The target is small ribosomal subunit protein bS6 from an unclassified member of candidate division Zixibacteria.

Target sequence: MRTYELTFILNPNLDEETVSAEIKKIEDQIKSLNGKVLEIQPLGLRSLTYEIKKHRQGNYITIYYEAEPGVSTQIENTMKLNESILRFLTIVLRPSEYTRKEKEEKETPQPESSE

Starting nanobody, numbered sequentially along the chain: QVQLVESGGGLVQAGGSLRLSCAASGRTSSIYTMGWFRQAQGKEREFVATIATLAGSTYYTNSVKGRFTISRDDATNTVYLQMNSLKPEDTAIYYCAASRTMNIRRIRLRSFYDYWGQGTQVTVSS

Predicted starting complex, target first:
């Protein structure tokens, strides 16, 4: 089992329902290959450093998941055939790298609901 | 832009059952996680159960495992909490909560959830 950070960029013109369906397809594929989704971060529309397929913006989503080696290649192969996906990148994380990111998020605490 | 409405609370004798419902409305297509918290009088709001909307995985606090079941209707963005073998200790205001993100390590935390219902009272008499 390895931890993966998958970031992908969707066509900016997709509606919310279509975006959710695309995310669900990837989640379902990860689960069908005995992977486990840890986190889904819809990061929103962002400007692209350069134009991709005639778009200057993209809808960024990051998914963290655990899976056996080889699963990420299968996920990426499916994504290559998906016209809604402008770009994607998978990074293999060491466990400490994912844990460190979680600590950084907790270090900006909101006040607890104490009234 | 998401509204959560709980229903199904009430008074029940110990050993009885209740089914809570939480209907989500508004921009619901990107709600990934929905769950239930409860607050007994004089206590902090605590985690009860949650379901990751896209993954369908369920998580429970230990004191309700085997007695409570969370489920979801994907077509209506409605989450249910079936509460069986109720005890007086289950008496509380039950709140529905929802998040536009999924994080398996944070789903038990109140701060993870962006949207909250107004709550429904569950009272279990002995």
């Amino acid at each position: 089992m390895r931890t993966y950070e998958l970031t992908f960029i969707l066509n900016p013109n997709l509606d919310e329902e279509t975006v959710s369906a695309e995310i669900k397809k990837i989640e379902d594929q990860i689960k069908s290959l005995n992977g486990k989704v840890l986190e889904i971060q819809p990061l929103g529309l962002r400007s692209l450093t350069y134009e991709i397929k005639k778009h200057r913006q993209g809808n960024y989503i990051t998914i963290y998941y655990e899976a056996e080696p080889g699963v990420s290649t299968q996920i990426e192969n499916t994504m290559k055939l998906n016209e809604s996906i402008l770009r994607f990148l998978t990074i293999v994380l060491r466990p400490s790298e994912y844990t460190r990111k979680e600590k950084e998020e907790k270090e900006t605490p909101q006040p607890e609901s104490s009234e | 832009q998401v509204q959560l409405v709980e229903s199904g609370g009430g008074l029940v004798q110990a050993g009885g059952s209740l089914r809570l419902s939480c209907a989500a409305s508004g921009r619901t297509s990107s709600i990934y996680t929905m769950g239930w918290f409860r607050q007994a009088q004089g206590k902090e709001r605590e985690f009860v159960a949650t379901i990751a909307t896209l993954a369908g995985s369920t998580y429970y606090t230990n004191s309700v495992k085997g007695r409570f079941t969370i489920s979801r209707d994907d077509a209506t963005n409605t989450v249910y909490l079936q509460m069986n073998s109720l005890k007086p200790e289950d008496t509380a205001i039950y709140y529905c909560a929802a998040s536009r993100t999924m994080n398996i390590r944070r789903i038990r935390l109140r701060s993870f959830y962006d949207y909250w219902g107004q709550g429904t009272q569950v009272t279990v008499s002995s």

Every structure and binding outcome here comes from computation, not from experiment.

## Candidate 1: S57D+R106K

The binder's S57, in CDR2, has no steady target contact, and its R106, in CDR3, only grazes target E105. Would S57D+R106K lose grip on the target?

Prediction: No, its grip should tighten, and this becomes the parent sequence. The pose shifts, but neither new residue makes a steady contact, so the contacts do not explain the gain.

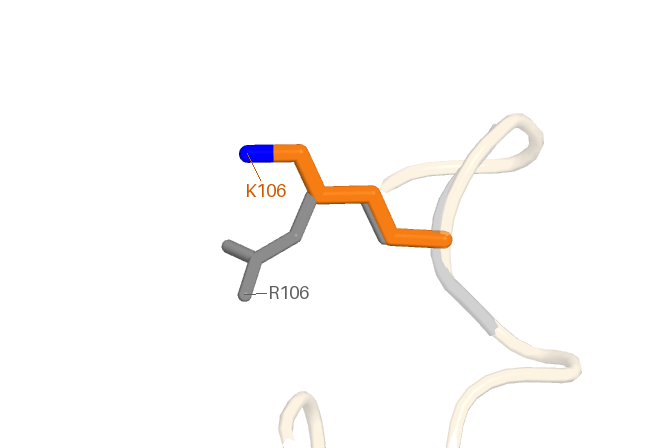
R106K, with the old binder laid onto the new pose, the old side chain gray and the new one orange; target residues, blue in close-ups, are too distant to appear. Only one of the repeated predictions is pictured each time, with dashes for its possible hydrogen bonds; the text follows the consensus of the predictions, so the two can differ.

## Candidate 2: A55F+R108F

In CDR2, A55 rests against target E27, and its backbone hydrogen-bonds to target K31. The binder's R108, in CDR3, has no steady partner. Is A55F+R108F an upgrade over the parent sequence?

Prediction: No, it is a large downgrade, and both edits are dropped. No reliable pose emerges. An aromatic ring may fit poorly beside that charged helix, but either edit could be responsible.

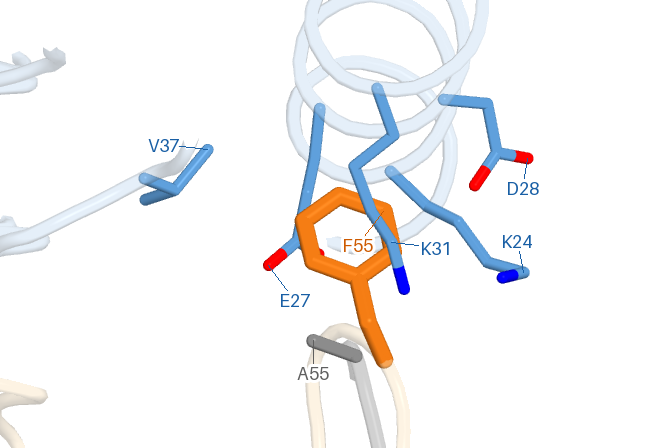
A55F laid onto the parent's pose, near target K24, E27, D28, K31 and V37.

## Candidate 3: A55Q+T101A

A55 again starts against target E27 and K31, while T101 in CDR3 lies on target P42. Could A55Q+T101A weaken the interaction?

Prediction: Unlikely; it should strengthen it, and both edits join the parent sequence. In a shifted pose, Q55 leans on E27 and hydrogen-bonds to target E27 and D28. A101 only brushes target I40 and P42, and the binder's Y32 leaves P42. An amide plausibly suits these acidic neighbors, though the credit cannot be divided between the edits.

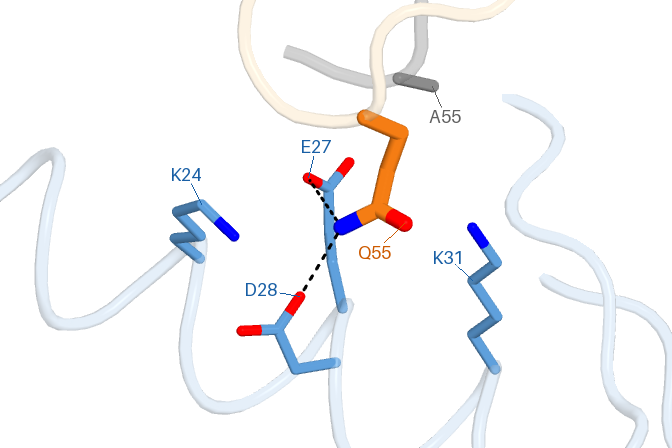
A55Q near target K24, E27, D28 and K31.

## Candidate 4: S30D

S30, in CDR1, hydrogen-bonds to target E16. Is S30D likely to harm binding?

Prediction: Yes, it is likely harmful, so S30 stays. D30 touches E16 without the hydrogen bond, and a new bond from the binder's L54 backbone to target K24 does not compensate. Repulsion between two neighboring carboxylates is the probable cost.

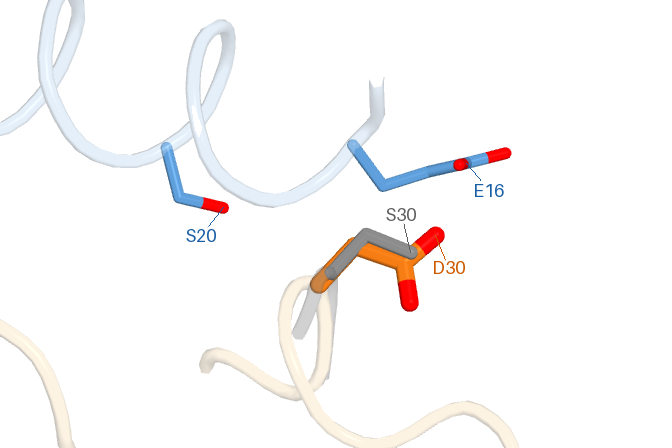
S30D beside target E16 and S20.

## Candidate 5: L109F

The binder's L109, in CDR3, skims T108 near the target's C-terminus. Would L109F loosen the binder's hold?

Prediction: No, the hold stays about the same, and the edit is not kept. The pose shifts and F109 finds no steady contact, suggesting that this position contributes little.

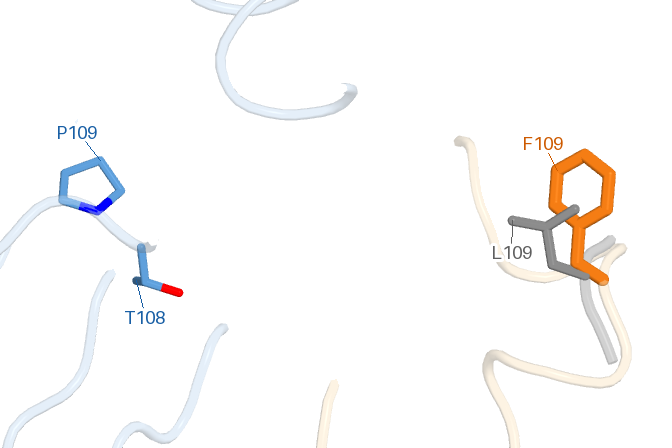
L109F near target T108 and P109.

## Candidate 6: L54I+K106R

L54 in CDR2 sits against target I23 and E27, and the binder's K106 just reaches target E105. Does L54I+K106R improve on the parent sequence?

Prediction: No, it is a large step down, and neither edit is kept. The pose shifts, and I54 meets target K24 and E27 but misses I23. R106 gains a salt bridge to E105, and the binder's R105 a hydrogen bond to the backbone of target Y98. Losing the hydrophobic contact with I23 may outweigh these additions, although neither edit is isolated.

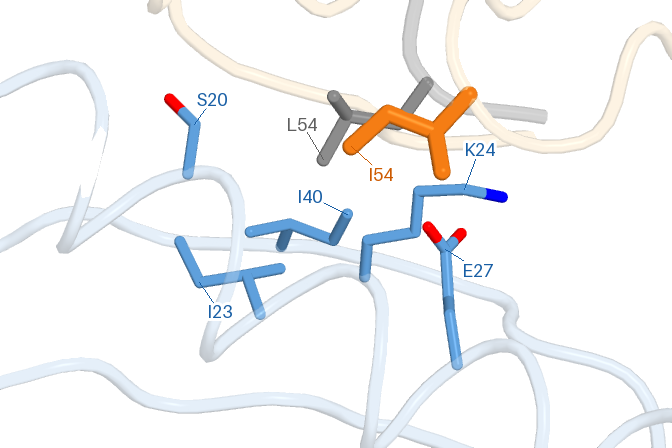
L54I among target S20, I23, K24, E27 and I40.

## Candidate 7: R108L

The binder's R108 has no lasting contact with the target. Could R108L weaken the interaction?

Prediction: Yes, it likely weakens it greatly, so R108 stays. L108 has no steady partner either, leaving the loss unexplained by contacts. Arginine might support the shape of CDR3 or attract this glutamate-rich target from a distance, which would also fit the result with R108F in candidate 2.

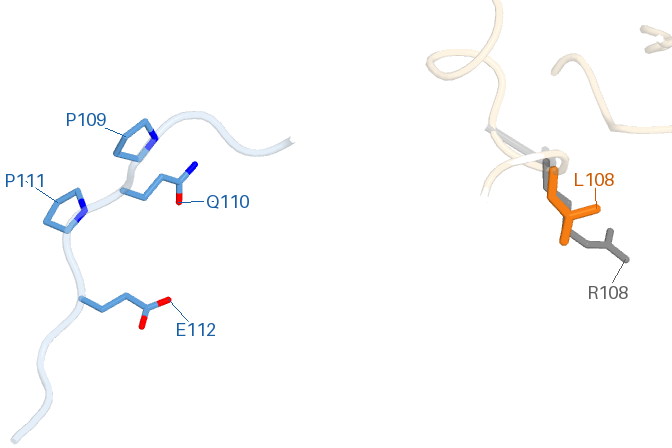
R108L near target P109, Q110, P111 and E112.

## Candidate 8: M102Y

M102, in CDR3, lies along the target strand from V37 to I40 and forms a backbone-to-backbone hydrogen bond with I40. Is M102Y likely to be harmful?

Prediction: Yes, binding likely suffers, and M102 remains. Y102 keeps the same contacts, but the pose shifts. The binder's L54 trades target I23 for K24, while its S30 and Y32 lose hydrogen bonds and its S29 and T53 gain them. A rigid ring may displace the other loops where flexible methionine accommodates them.

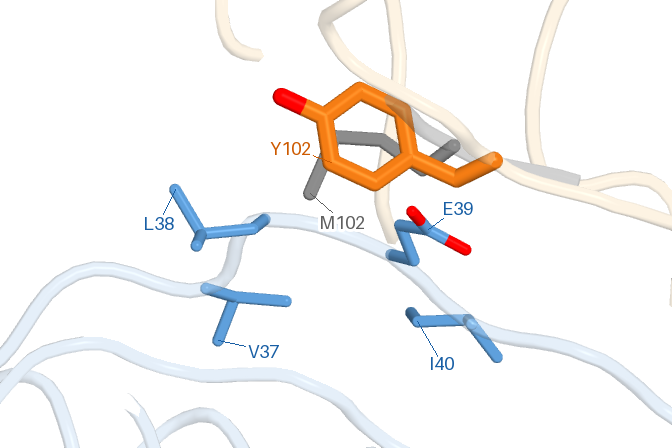
M102Y along target V37, L38, E39 and I40.

## Candidate 9: N103S

N103, in CDR3, touches target E39 and hydrogen-bonds to it. Would N103S lose grip on the target?

Prediction: No, its grip should tighten, and S103 enters the parent sequence. Serine stays against E39 without the hydrogen bond, and the binder's Y32 returns to target P42. The smaller side chain may let the loops settle better, at little cost if the lost bond was competing with water.

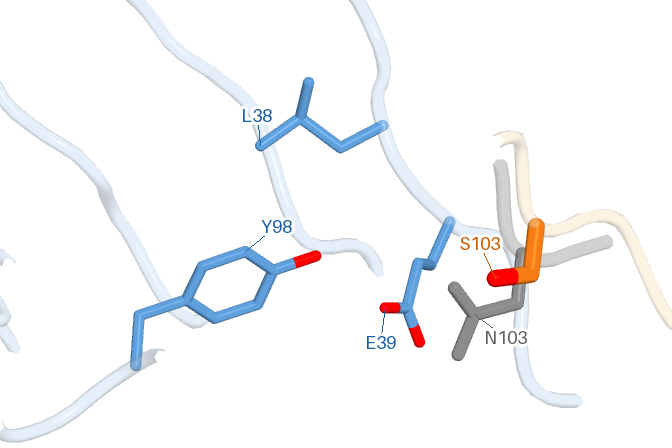
N103S near target L38, E39 and Y98.

## Candidate 10: Q55F

The binder's Q55 leans on target E27 and hydrogen-bonds to it. Is Q55F an upgrade for binding?

Prediction: No, it is a large downgrade and is discarded. F55 lies against target E27 and K31 with no hydrogen bond. The binder's D57 gains a salt bridge to K31, but its Y32 stops packing against target S20 and its L54 leaves E27. As candidate 2 hinted, a bulky nonpolar ring seems ill suited to this charged surface.

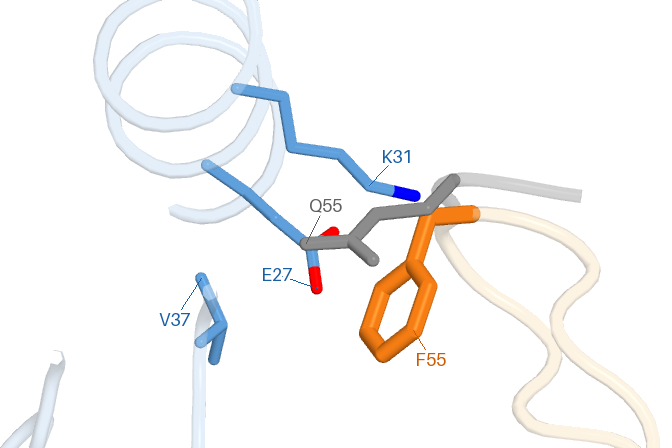
Q55F near target E27, K31 and V37.

## Candidate 11: Y32N

Y32, in CDR1, spans target S20 and I23 on a helix and P42 on a strand. Could Y32N weaken the interaction?

Prediction: Yes, probably severely, so Y32 is retained. N32 merely grazes target I40, the pose shifts, and the binder's L54 comes off I23. A new salt bridge from binder K106 to target E39 does not make up for this. Asparagine is probably too small and polar to cover the ring's largely hydrophobic patch.

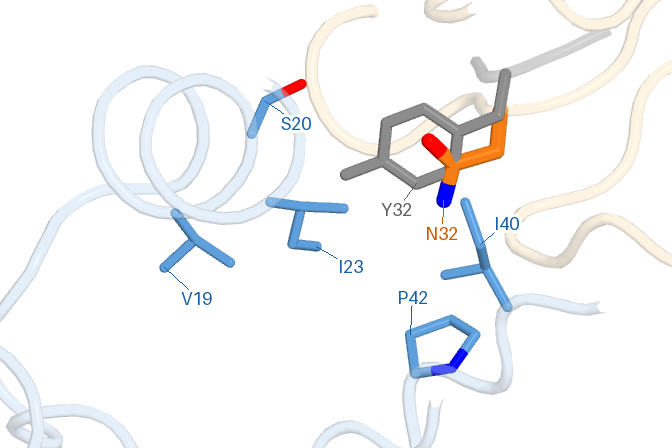
Y32N among target V19, S20, I23, I40 and P42.

## Candidate 12: S29P+Y32I

In CDR1, S29 rests on target E16 and E17, with a backbone hydrogen bond to target S20. Y32 covers target S20, I23 and P42. Is S29P+Y32I likely to harm binding?

Prediction: Yes, it is likely very harmful, and both edits are dropped. P29 only skims E16, I32 reaches just target I40, and the binder's R27 loses its salt bridge to E16, while CDR2 rearranges its contacts. Proline lacks a backbone NH and isoleucine lacks the ring's reach, so either could loosen CDR1.

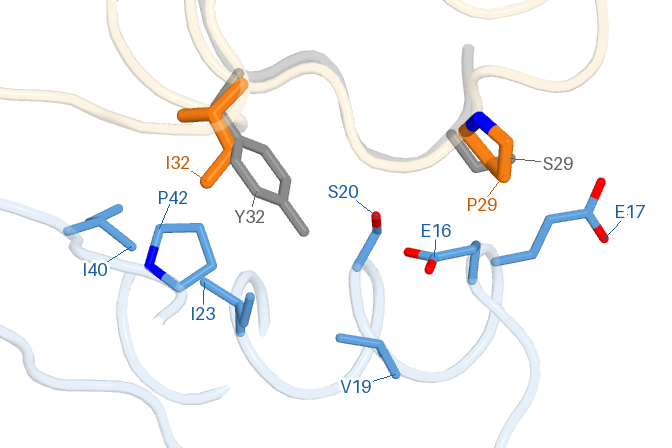
S29P+Y32I near target E16, E17, S20, I23, I40 and P42.

## Candidate 13: R27W+L54F

R27 in CDR1 forms a salt bridge with target E16, and L54 in CDR2 sits on target I23 and E27. Would R27W+L54F loosen the binder's hold?

Prediction: Yes, it should loosen greatly, and the parent sequence stands. In a shifted pose, W27 touches E16 but cannot pair with its charge, a role the binder's R100 picks up. F54 loses I23 and only brushes target S20 and E27. The edits are not separated, but both replacements of L54 accompany lost I23 contact, suggesting that leucine's shape matters.

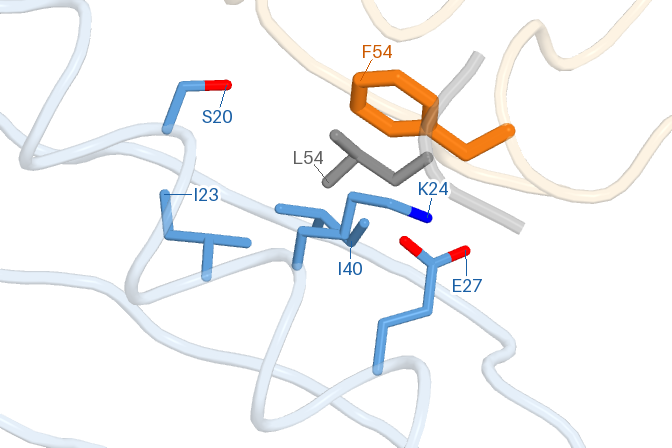
L54F among target S20, I23, K24, E27 and I40.

## Candidate 14: Q55S

The binder's Q55 still touches and hydrogen-bonds to target E27. Does Q55S improve on the parent sequence?

Prediction: Yes, it is an upgrade, and S55 is carried forward. Serine makes only slight contact with target E27 and K31, while the binder's D57 forms a salt bridge with K31. The binder's L54 leaves E27, and its S30 loses a hydrogen bond to target E16. The bridge also appeared with F55, so it is not sufficient alone; a small polar residue may allow it without crowding the helix.

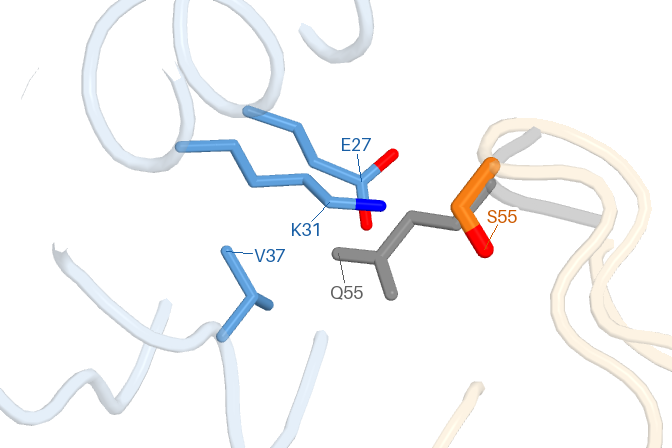
Q55S near target E27, K31 and V37.

## Candidate 15: R100Y+I104K

In CDR3, R100 forms a salt bridge with target E16, and I104 both packs against target L38 and pairs with its backbone. Could R100Y+I104K weaken the interaction?

Prediction: Yes, it likely does, and neither edit is kept. Y100 gives up the bridge and only grazes target P42. K104 retains the backbone hydrogen bond but no longer nestles against L38. Either the lost charge pair or the lost hydrophobic contact could account for the decline.

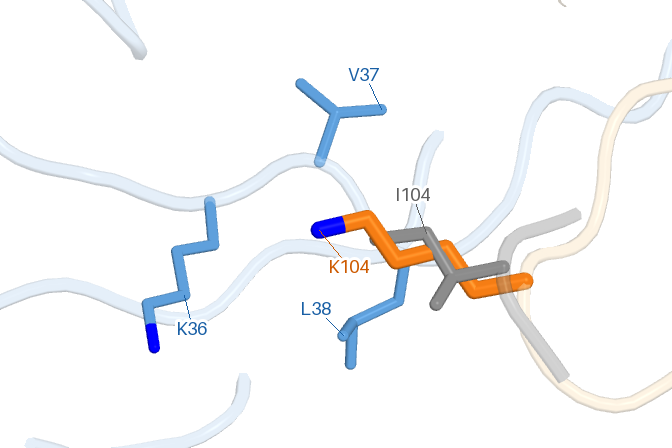
I104K near target K36, V37 and L38.

## Candidate 16: I104V

The binder's I104 holds target L38 through both side chain and backbone. Is I104V likely to be harmful?

Prediction: No, it is likely neutral, and the parent sequence keeps I104. V104 preserves both contacts, and the binder's S30 regains its hydrogen bond to target E16. A shorter branched hydrophobic side chain appears sufficient here.

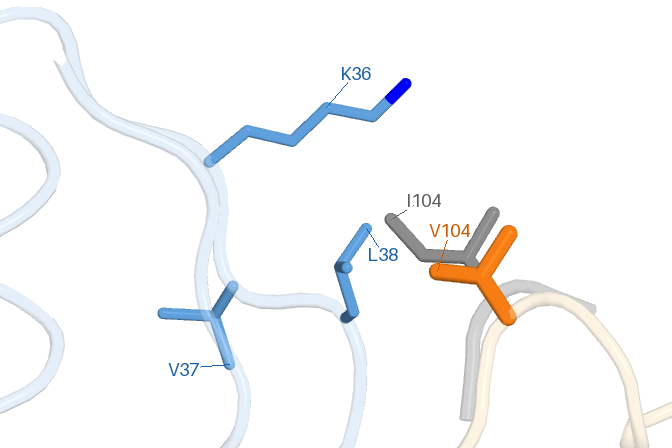
I104V near target K36, V37 and L38.

## Candidate 17: S30T

The binder's S30 now rests on target E16 without a hydrogen bond. Would S30T lose grip on the target?

Prediction: No, its grip stays about the same, and the edit is not adopted. T30 also rests on E16, though the binder's S29 and Y32 lose hydrogen bonds to target S20. Compared with aspartate, threonine suggests that this position minds negative charge more than a little extra bulk.

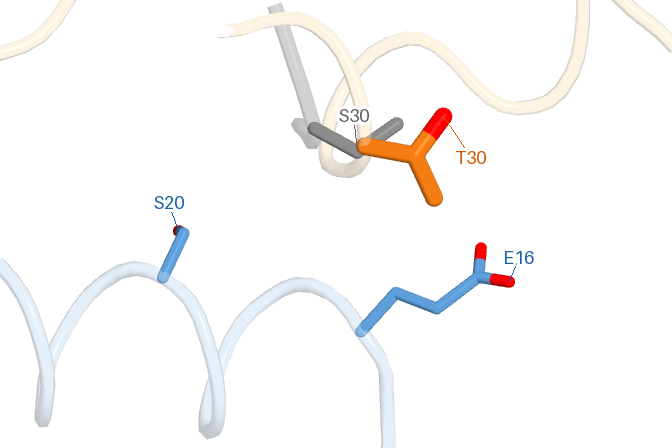
S30T beside target E16 and S20.

## Candidate 18: S29A+S55N

The binder's S29 touches target E16 and E17 and bonds through its backbone to target S20, while its S55 skims target E27 and K31. Is S29A+S55N an upgrade for binding?

Prediction: No, it is a sideways move, so the parent sequence is unchanged. A29 keeps all of serine's contacts, suggesting that the hydroxyl is dispensable. N55 touches and hydrogen-bonds to E27, but the binder's D57 loses its salt bridge to K31, and these changes may roughly cancel.

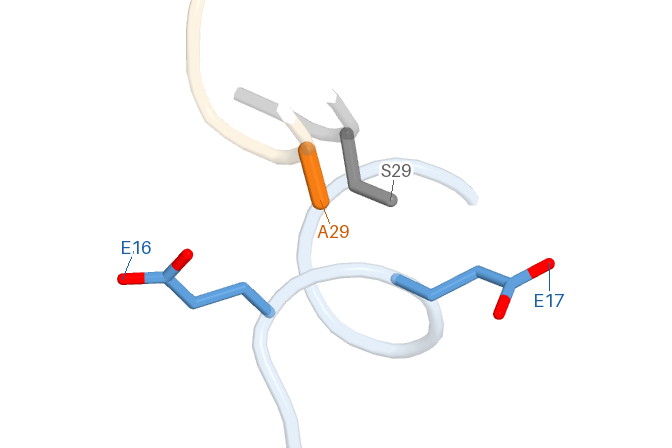
S29A beside target E16 and E17.

## The resulting design

The best design is candidate 14, which differs from the start by A55S+S57D+T101A+N103S+R106K and is predicted to bind far better.

Final sequence: QVQLVESGGGLVQAGGSLRLSCAASGRTSSIYTMGWFRQAQGKEREFVATIATLSGDTYYTNSVKGRFTISRDDATNTVYLQMNSLKPEDTAIYYCAASRAMSIRKIRLRSFYDYWGQGTQVTVSS

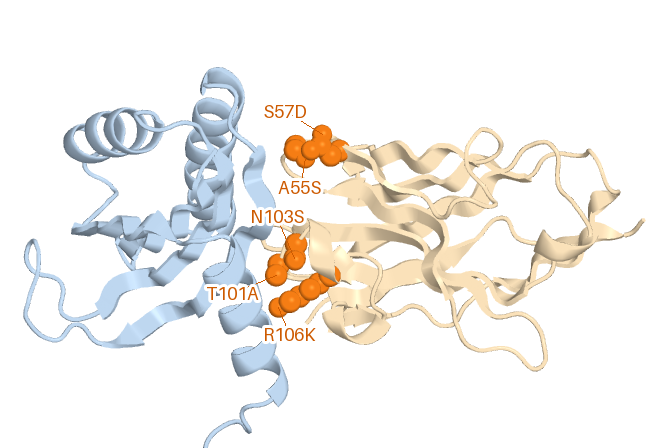
The whole final complex, with the target pale blue, the binder pale orange, and side chains that differ from the start as orange spheres.

## What this target wants

The predictions favor a binder that covers target I23 and P42 while pairing its backbone with the strand at L38 and I40. On the binder, that means a broad aromatic Y32, leucine at 54, flexible M102, and isoleucine or valine at 104. Small residues suit the positions nearby: serine or alanine at 29, serine or threonine at 30, and serine at 55 and 103.

Complementary charges surround this core in the model. The binder's R27 and R100 pair with target E16, its R105 with target E39 and E102 while also holding Y98, and its D57 with target K31. The binder's R108 is worth keeping despite having no steady contact.

The predictions disfavor an acidic residue at binder position 30, aromatic rings at 55 or 102, and smaller replacements for Y32. They also caution against counting on an added hydrogen bond or salt bridge when the edit pulls the binder off target I23.